# Reading a Receiver-Domain Surface Through a Small Binder

## The surface and the starting binder

The residue to notice first on this target is a histidine. It stands on a helix whose exposed side is otherwise largely greasy, and it offers a binder both a flat ring and a polar partner. The target is a response regulator receiver domain-containing protein from Ekhidna; receiver domains typically take up a phosphate on a conserved aspartate.

Target sequence: MLIDDDDIVNSINSVIIKHAKFADEVDTINNVPNALEFLNEAKSKGNSPDVIFLDLNMPGLDGWDFMDEYEKLEIKESSKVVMLTSSISSKDEERAASSNYITAFISKPLSPELLESIYESHLA

Starting binder, a minibinder of 80 residues: GLEYFRKEVKKQLENADSYEIFADGLPIKGSDGKEYYLSVIEFEKDGQKYLLTAVMPVDPNAREVYINIYDLEKDNQPVQ

Predicted structure:
Amino acid sequence: MLIDDDDIVNSINSVIIKHAKFADEVDTINNVPNALEFLNEAKSKGNSPDVIFLDLNMPGLDGWDFMDEYEKLEIKESSKVVMLTSSISSKDEERAASSNYITAFISKPLSPELLESIYESHLA
Amino acid sequence: GLEYFRKEVKKQLENADSYEIFADGLPIKGSDGKEYYLSVIEFEKDGQKYLLTAVMPVDPNAREVYINIYDLEKDNQPVQ
């Protein structure tokens, strides 16, 4: 599952994820409320995503707003959350490290090599 | 058009030692509701790996190809 307000970025990341054979299907959502709705519906169907790639910098409700709501859900441990950013700040890095629900905090772009590393370190 | 887009993208690869195409002129839709051509290519030059992303509007008059090149050994390092 990809959460990013930019549909072009979601398309780029989908291409990379599929080429690396990290996943066969990739669900993309471009805002926080729809992402939360999607996750609640997926849980009710027993179809929660294994991995969520969450963009930090979104207009309106951002990646931290998503995390605040996600941590309240009964499904908060169903998926591995990988947070993505175009620029890593020490403040965001410290906040991510203090969360029990963020698996990884990485800079964009995704790559096949990075996806393999995530899979081996956190999913295998 | 698509041929112009592919030609401009291939210019970026002229000095590459090797490359792998993930997408070549894939039609996509942006958040603005407009259609774009997308190419995503990983290439290697002088022992360094790079990711090229390129987009151009699907518009017969479009001439601007937006290309980003990322150094995968510098820009794509994981932080835990």

The histidine is H19. Along the same helix lie I8, S11, I12, V15 and I16, with the acidic D5, D6 and D7 at the near end. A second patch is formed by the strand A104 to S107, the loop K108 to S111, and the helix start at P112 and E113.

The binder laid a β-sheet across both. From strand 1, E20 hydrogen-bonded to H19, F22 covered I16, H19 and P112, A23 met V15, and I28 met I8 and S11. Strand 2 added Y36, L38 and V40 over the greasy stripe. K49 formed a salt bridge with E113, while L51 and Y70 rested on P109. At one edge, S31 reached the backbone of D5 and D7.

Structures and outcomes alike were computed, not measured: modelling alone judged whether a change strengthened, weakened or preserved binding. Whether any of these designs really binds is unknown. Each mutant below was compared with the template, the best design up to that point.

## Strands 1 and 4, and the C-terminal stretch

The first mutant was A23I/Y70I/D75N. In the template, A23 touched V15, Y70 lay on P109, and the backbone of D75 hydrogen-bonded to S107. In silico, the triple swap was expected to lower affinity for the target by a wide margin, so the template stood. The model gave no trustworthy placement for the mutant, and so no new contacts to read. Added bulk at 23 may have been hard to fit, but three swaps together cannot be told apart.

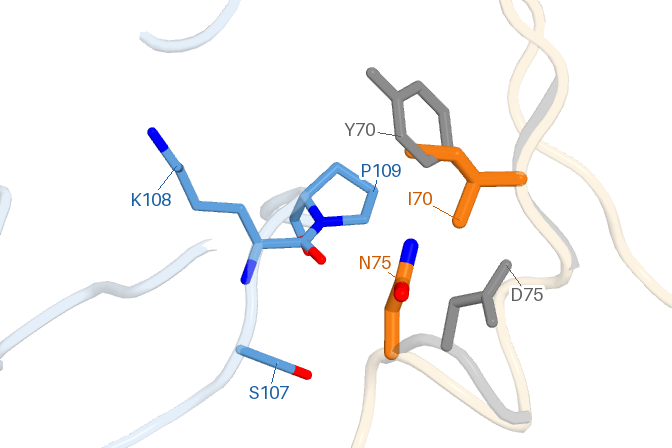
Close-up of D75N and Y70I, laid onto the earlier design's pose near S107, K108 and P109, with old side chains gray, new ones orange and target residues blue. In every panel, a dashed line is a polar contact in that particular model; the description keeps to bonds found in a majority of the models.

Next came E64D, in a binder loop where E64 had no steady contact with the target. Placed in the template, the swap was predicted to leave binding where it was, and it was not carried forward. D64 made no steady contact either. Both side chains are acidic and differ only slightly in length, so a small effect is unsurprising.

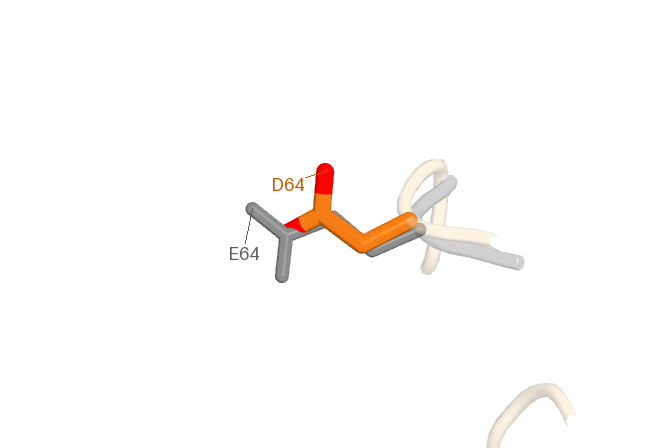
Close-up of E64D, where no target residue is close enough to be drawn.

P78L changed strand 5, near the binder's C-terminus, where P78 only grazed I106. Judged against the template, the mutant's predicted hold on the target was firmer, and P78L became part of the template. L78 itself made no steady contact. Nearby, however, the side chain of N76 now hydrogen-bonded to the backbone of S107, and N76 also met K108. Perhaps losing the rigid proline let this stretch settle differently, though the contacts don't prove it.

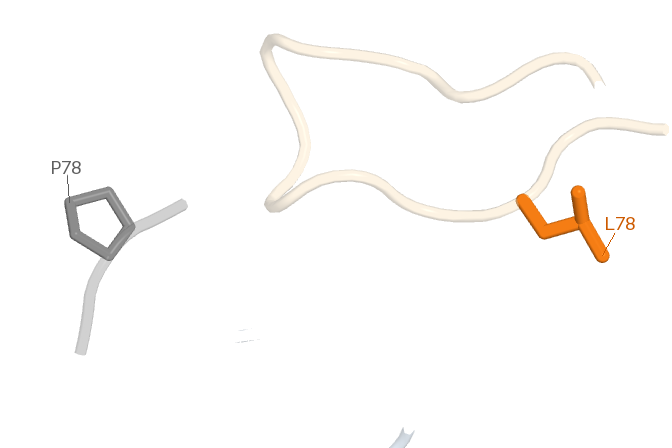
Close-up of P78L, with the old binder laid onto the new pose and no target residue close enough to be drawn.

A23L returned to the small residue facing V15 on the target helix, this time alone. Were it adopted, the target was predicted to be held far more weakly, and the template was kept. Again the model offered no dependable placement. Leucine is much larger than alanine, so the likely reason is crowding where the sheet meets the helix.

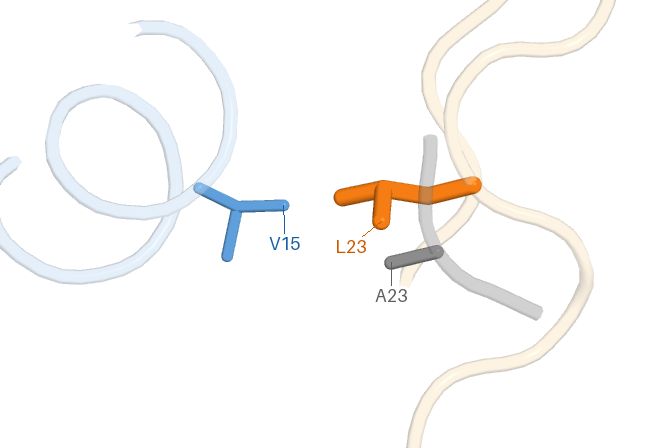
Close-up of A23L beside V15 of the target.

L72H fell in the loop after strand 4, where L72 touched S111. In silico, this swap was expected to lower affinity, and it was set aside. H72 still met S111, and V79 gained contact with F105, but N76 lost its hydrogen bonds to the backbone of S107 and P109 as well as its contact with K108. A polar ring in place of a greasy side chain may have disturbed the loop.

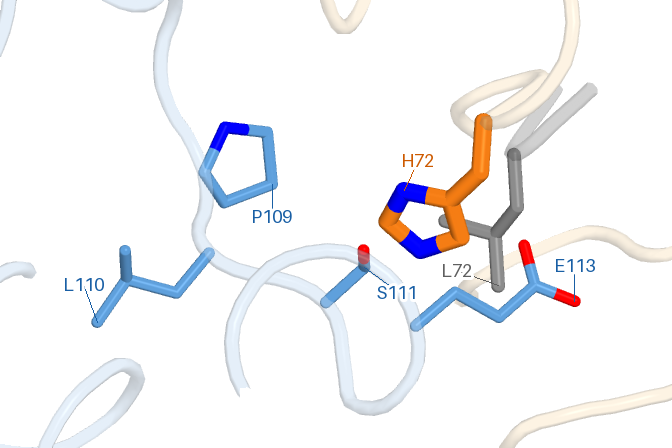
Close-up of L72H near P109, L110, S111 and E113 of the target.

## The sheet face over H19 and P109

F22L sat on strand 1, where F22 covered I16, H19 and P112. Placed in the template, it was predicted to leave binding where it was, and F22 stayed. L22 kept I16 and H19 but no longer reached P112. Leucine is smaller and lacks the aromatic ring, yet it is still greasy, which may be enough here.

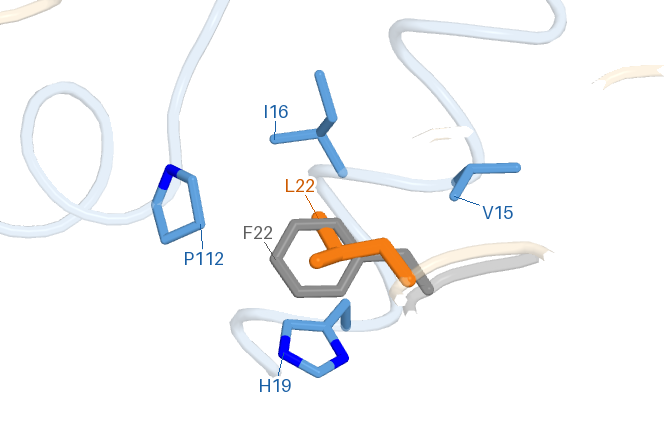
Close-up of F22L near V15, I16, H19 and P112 of the target.

Y70N replaced the strand 4 tyrosine resting on P109. Judged against the template, the mutant's predicted hold was neither firmer nor looser, and the template was unchanged. N70 still touched P109. Around it, the backbone of D75 bonded to S107, L78 met I106 and V79 met E93, while N76 gave up its bond to the backbone of S107 and its contact with K108. These gains and losses may have roughly balanced.

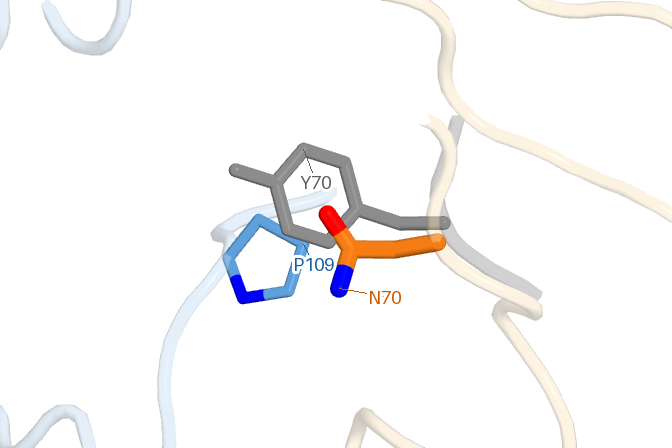
Close-up of Y70N beside P109 of the target.

K29H changed a strand 1 residue that only skimmed D7. Should it be adopted, the target was predicted to be held equally tightly, so K29 remained. H29 skimmed D7 and I8 just as lightly. With so little contact before or after, the side chain probably had little influence.

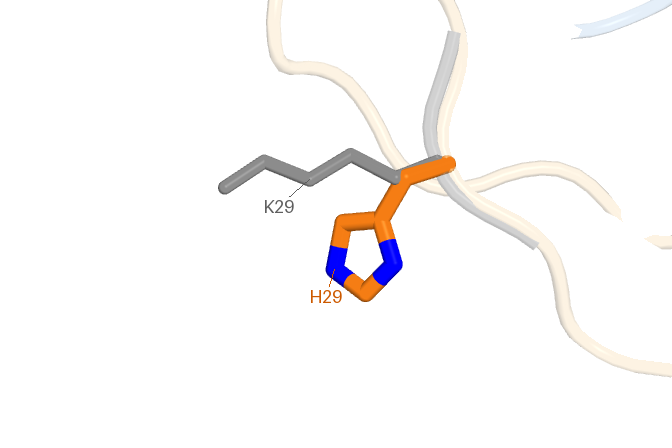
Close-up of K29H, where no target residue is close enough to be drawn.

L38R/E42M/N76R struck three places at once. L38 on strand 2 covered S11 and I12; E42, also on strand 2, lay near the like-charged E113; N76 hydrogen-bonded through its side chain to the backbone of S107 and P109 and touched K108 and P109. In silico, the triple swap was expected to lower affinity severely, and it was dropped. No reliable placement emerged. A charged arginine suits a greasy stripe poorly, and another near K108 would meet like charge, but the blame cannot be divided.

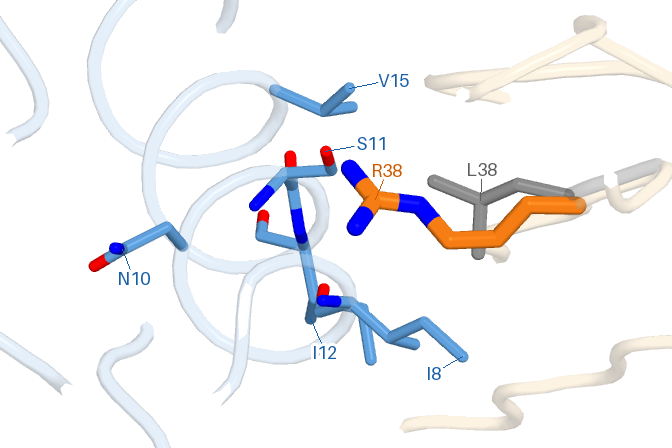
Close-up of L38R, laid onto the earlier design's pose near I8, N10, S11, I12 and V15 of the target.

## The loop at the acidic end, and strand 1 again

S31N moved to the loop after strand 1. The side chain of S31 hydrogen-bonded to the backbone of D5 and D7, and the residue also touched D7. Placed in the template, the swap was predicted to shift binding favorably, and N31 was carried forward. N31 made the same listed contacts, so these don't explain the gain. Asparagine's longer polar side chain may simply suit the site better.

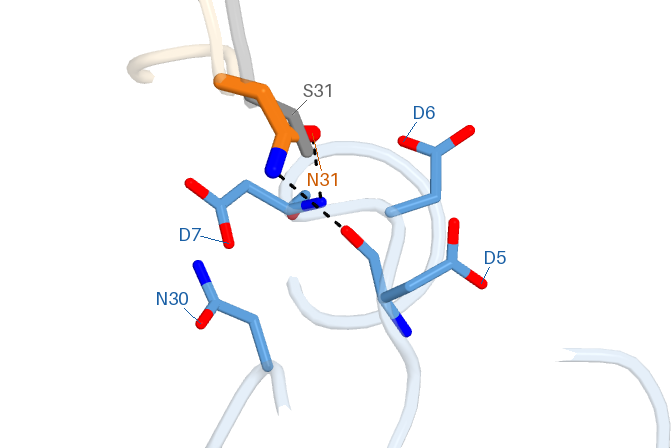
Close-up of S31N near D5, D6, D7 and N30 of the target.

E20A/F22H/L38S altered strands 1 and 2 together. E20 hydrogen-bonded to H19, F22 covered H19 and P112, and L38 covered S11 and I12. Judged against the template, the mutant's predicted hold was far looser, and none of the swaps was kept. H22 did hydrogen-bond to H19, and K49 touched E113, but A20 and S38 had no steady contact, and A23 and V40 both lost V15. The loss of greasy cover probably mattered, though no single swap can be blamed.

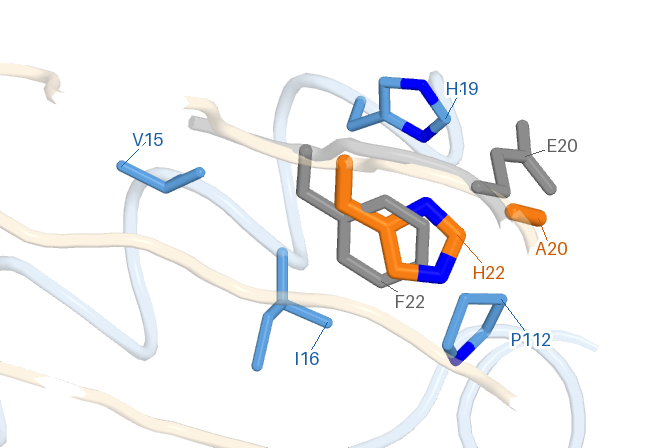
Close-up of F22H and E20A near V15, I16, H19 and P112 of the target.

N31H tested the new loop residue, whose side chain bonded to the backbone of D5 and D7. Should it be adopted, the target was predicted to be held more weakly, so N31 stayed. H31 still touched D7, and its own backbone bonded to D7, but the side-chain bonds were gone. That loss is the likeliest reason.

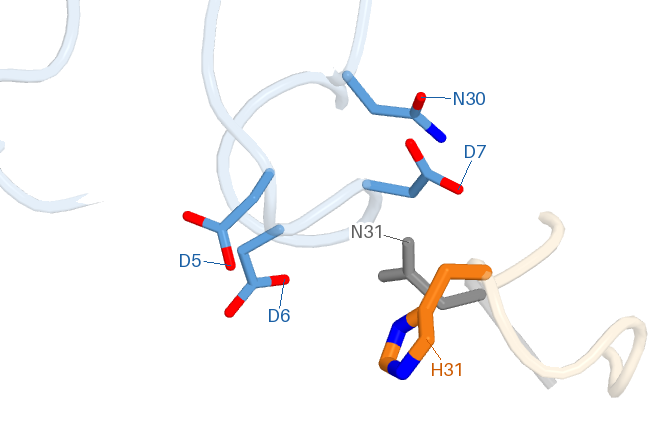
Close-up of N31H near D5, D6, D7 and N30 of the target.

F22L was then tried again, now on the template carrying P78L and S31N, where F22 touched H19 and P112. In silico, it was not expected to alter affinity, and F22 stayed once more. L22 met I16 and H19 but not P112. One greasy contact seems to have been traded for another.

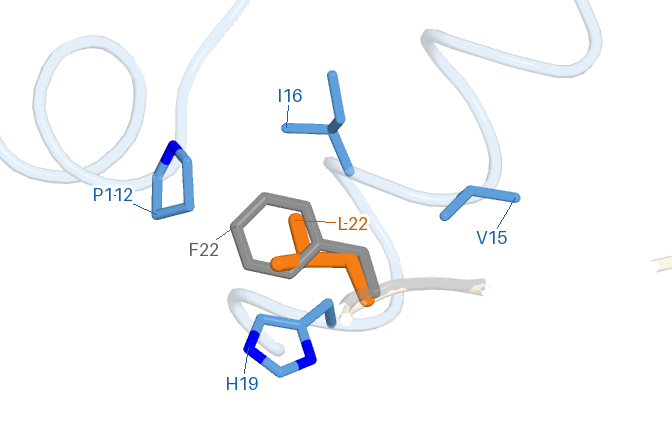
Close-up of F22L in the updated template, near V15, I16, H19 and P112 of the target.

Q12E/F22M/A54S joined a swap at the H19 site to two elsewhere. Q12 on helix 1 and A54 on strand 3 had no steady contact with the target; F22 covered H19 and P112. Placed in the template, the trio was predicted to shift binding favorably, and all three swaps were carried forward. M22 touched I16, H19 and P112, while E12 and S54 still touched nothing steadily. Methionine's long, flexible, greasy side chain suits such a surface, but the gain belongs to the trio, as F22M was never tried alone.

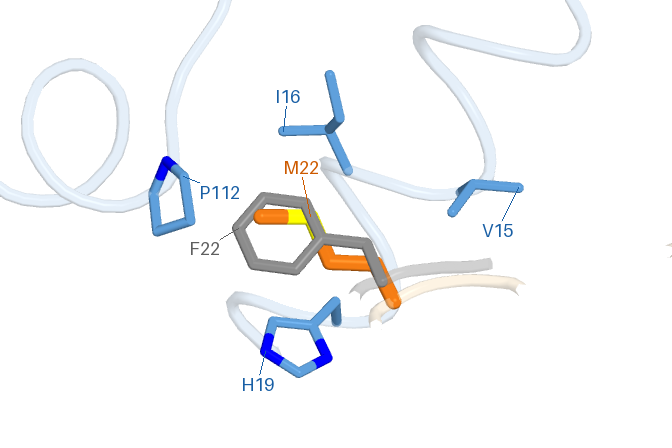
Close-up of F22M near V15, I16, H19 and P112 of the target.

N31L put a greasy side chain in the loop where N31 bonded to the backbone of D5 and D7. Judged against the template, the mutant's predicted hold was far looser, and N31 was retained. The backbone of L31 bonded to D7, but the side-chain bonds and the packing against D7 were lost. Leucine cannot hydrogen-bond through its side chain, a poor match for this polar, acidic corner.

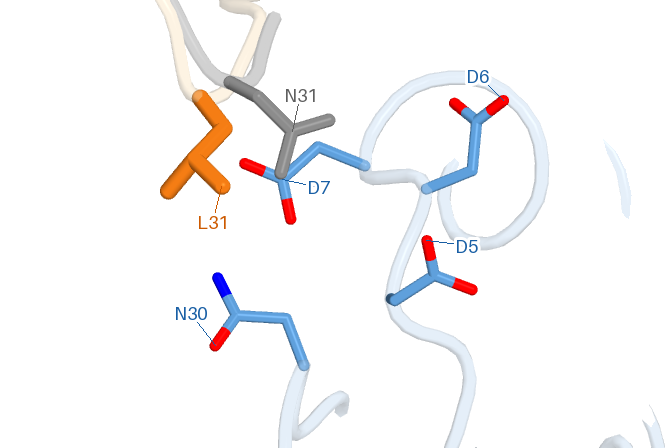
Close-up of N31L near D5, D6, D7 and N30 of the target.

V79L enlarged a strand 5 residue that had no steady contact with the target. Should it be adopted, the target was predicted to be held more weakly, so V79 stayed. L79 made no steady contact either, and the contacts leave the result unexplained.

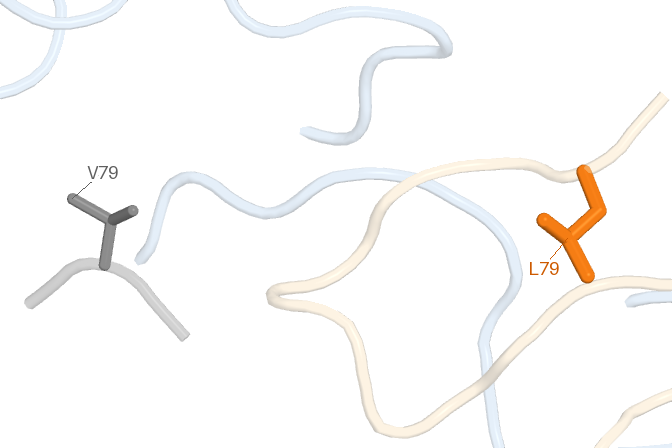
Close-up of V79L, with the old binder laid onto the new pose and no target residue close enough to be drawn.

The overall best was therefore the template carrying Q12E, F22M, S31N, A54S and P78L, predicted to bind far better than the starting binder.

Final binder: GLEYFRKEVKKELENADSYEIMADGLPIKGNDGKEYYLSVIEFEKDGQKYLLTSVMPVDPNAREVYINIYDLEKDNQLVQ

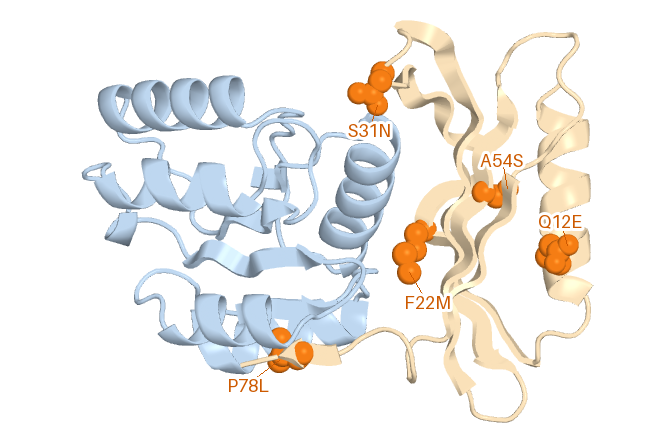
The whole final complex, with the target pale blue, the binder pale orange and the side chains that differ from the start as orange spheres.

## What this surface asks of a binder

The predictions favored a greasy sheet face with a few well-placed polar groups. Over I16, H19 and P112, position 22 accepted phenylalanine or leucine about equally, and methionine appeared in a favorable trio. Histidine there appeared only in a triple that fared badly, so its own effect is unsettled.

Position 23, facing V15, called for something small: leucine alone was predicted to be very costly, and isoleucine failed in company. L38 covered S11 and I12, and both mutants replacing it with a polar or charged residue fared far worse, though always alongside other swaps. Keeping it greasy is the cautious reading.

At the acidic end, position 31 favored a compact polar side chain able to reach the backbone of D5 and D7. Asparagine was predicted to do better than serine, histidine worse than asparagine, and leucine far worse.

Around P109 and S111, L72 was better left greasy than made histidine, while Y70 tolerated asparagine. Near the C-terminus, leucine was favored over proline at 78, and valine over leucine at 79, for reasons the contacts only hint at or leave open.

E20 with H19 and K49 with E113 are sensible polar pairings to preserve, though neither was tested alone. E42, close to the like-charged E113, remains an open question. Above all, the predictions warned against bulk facing V15 and against giving up side-chain hydrogen bonds beside D5 and D7.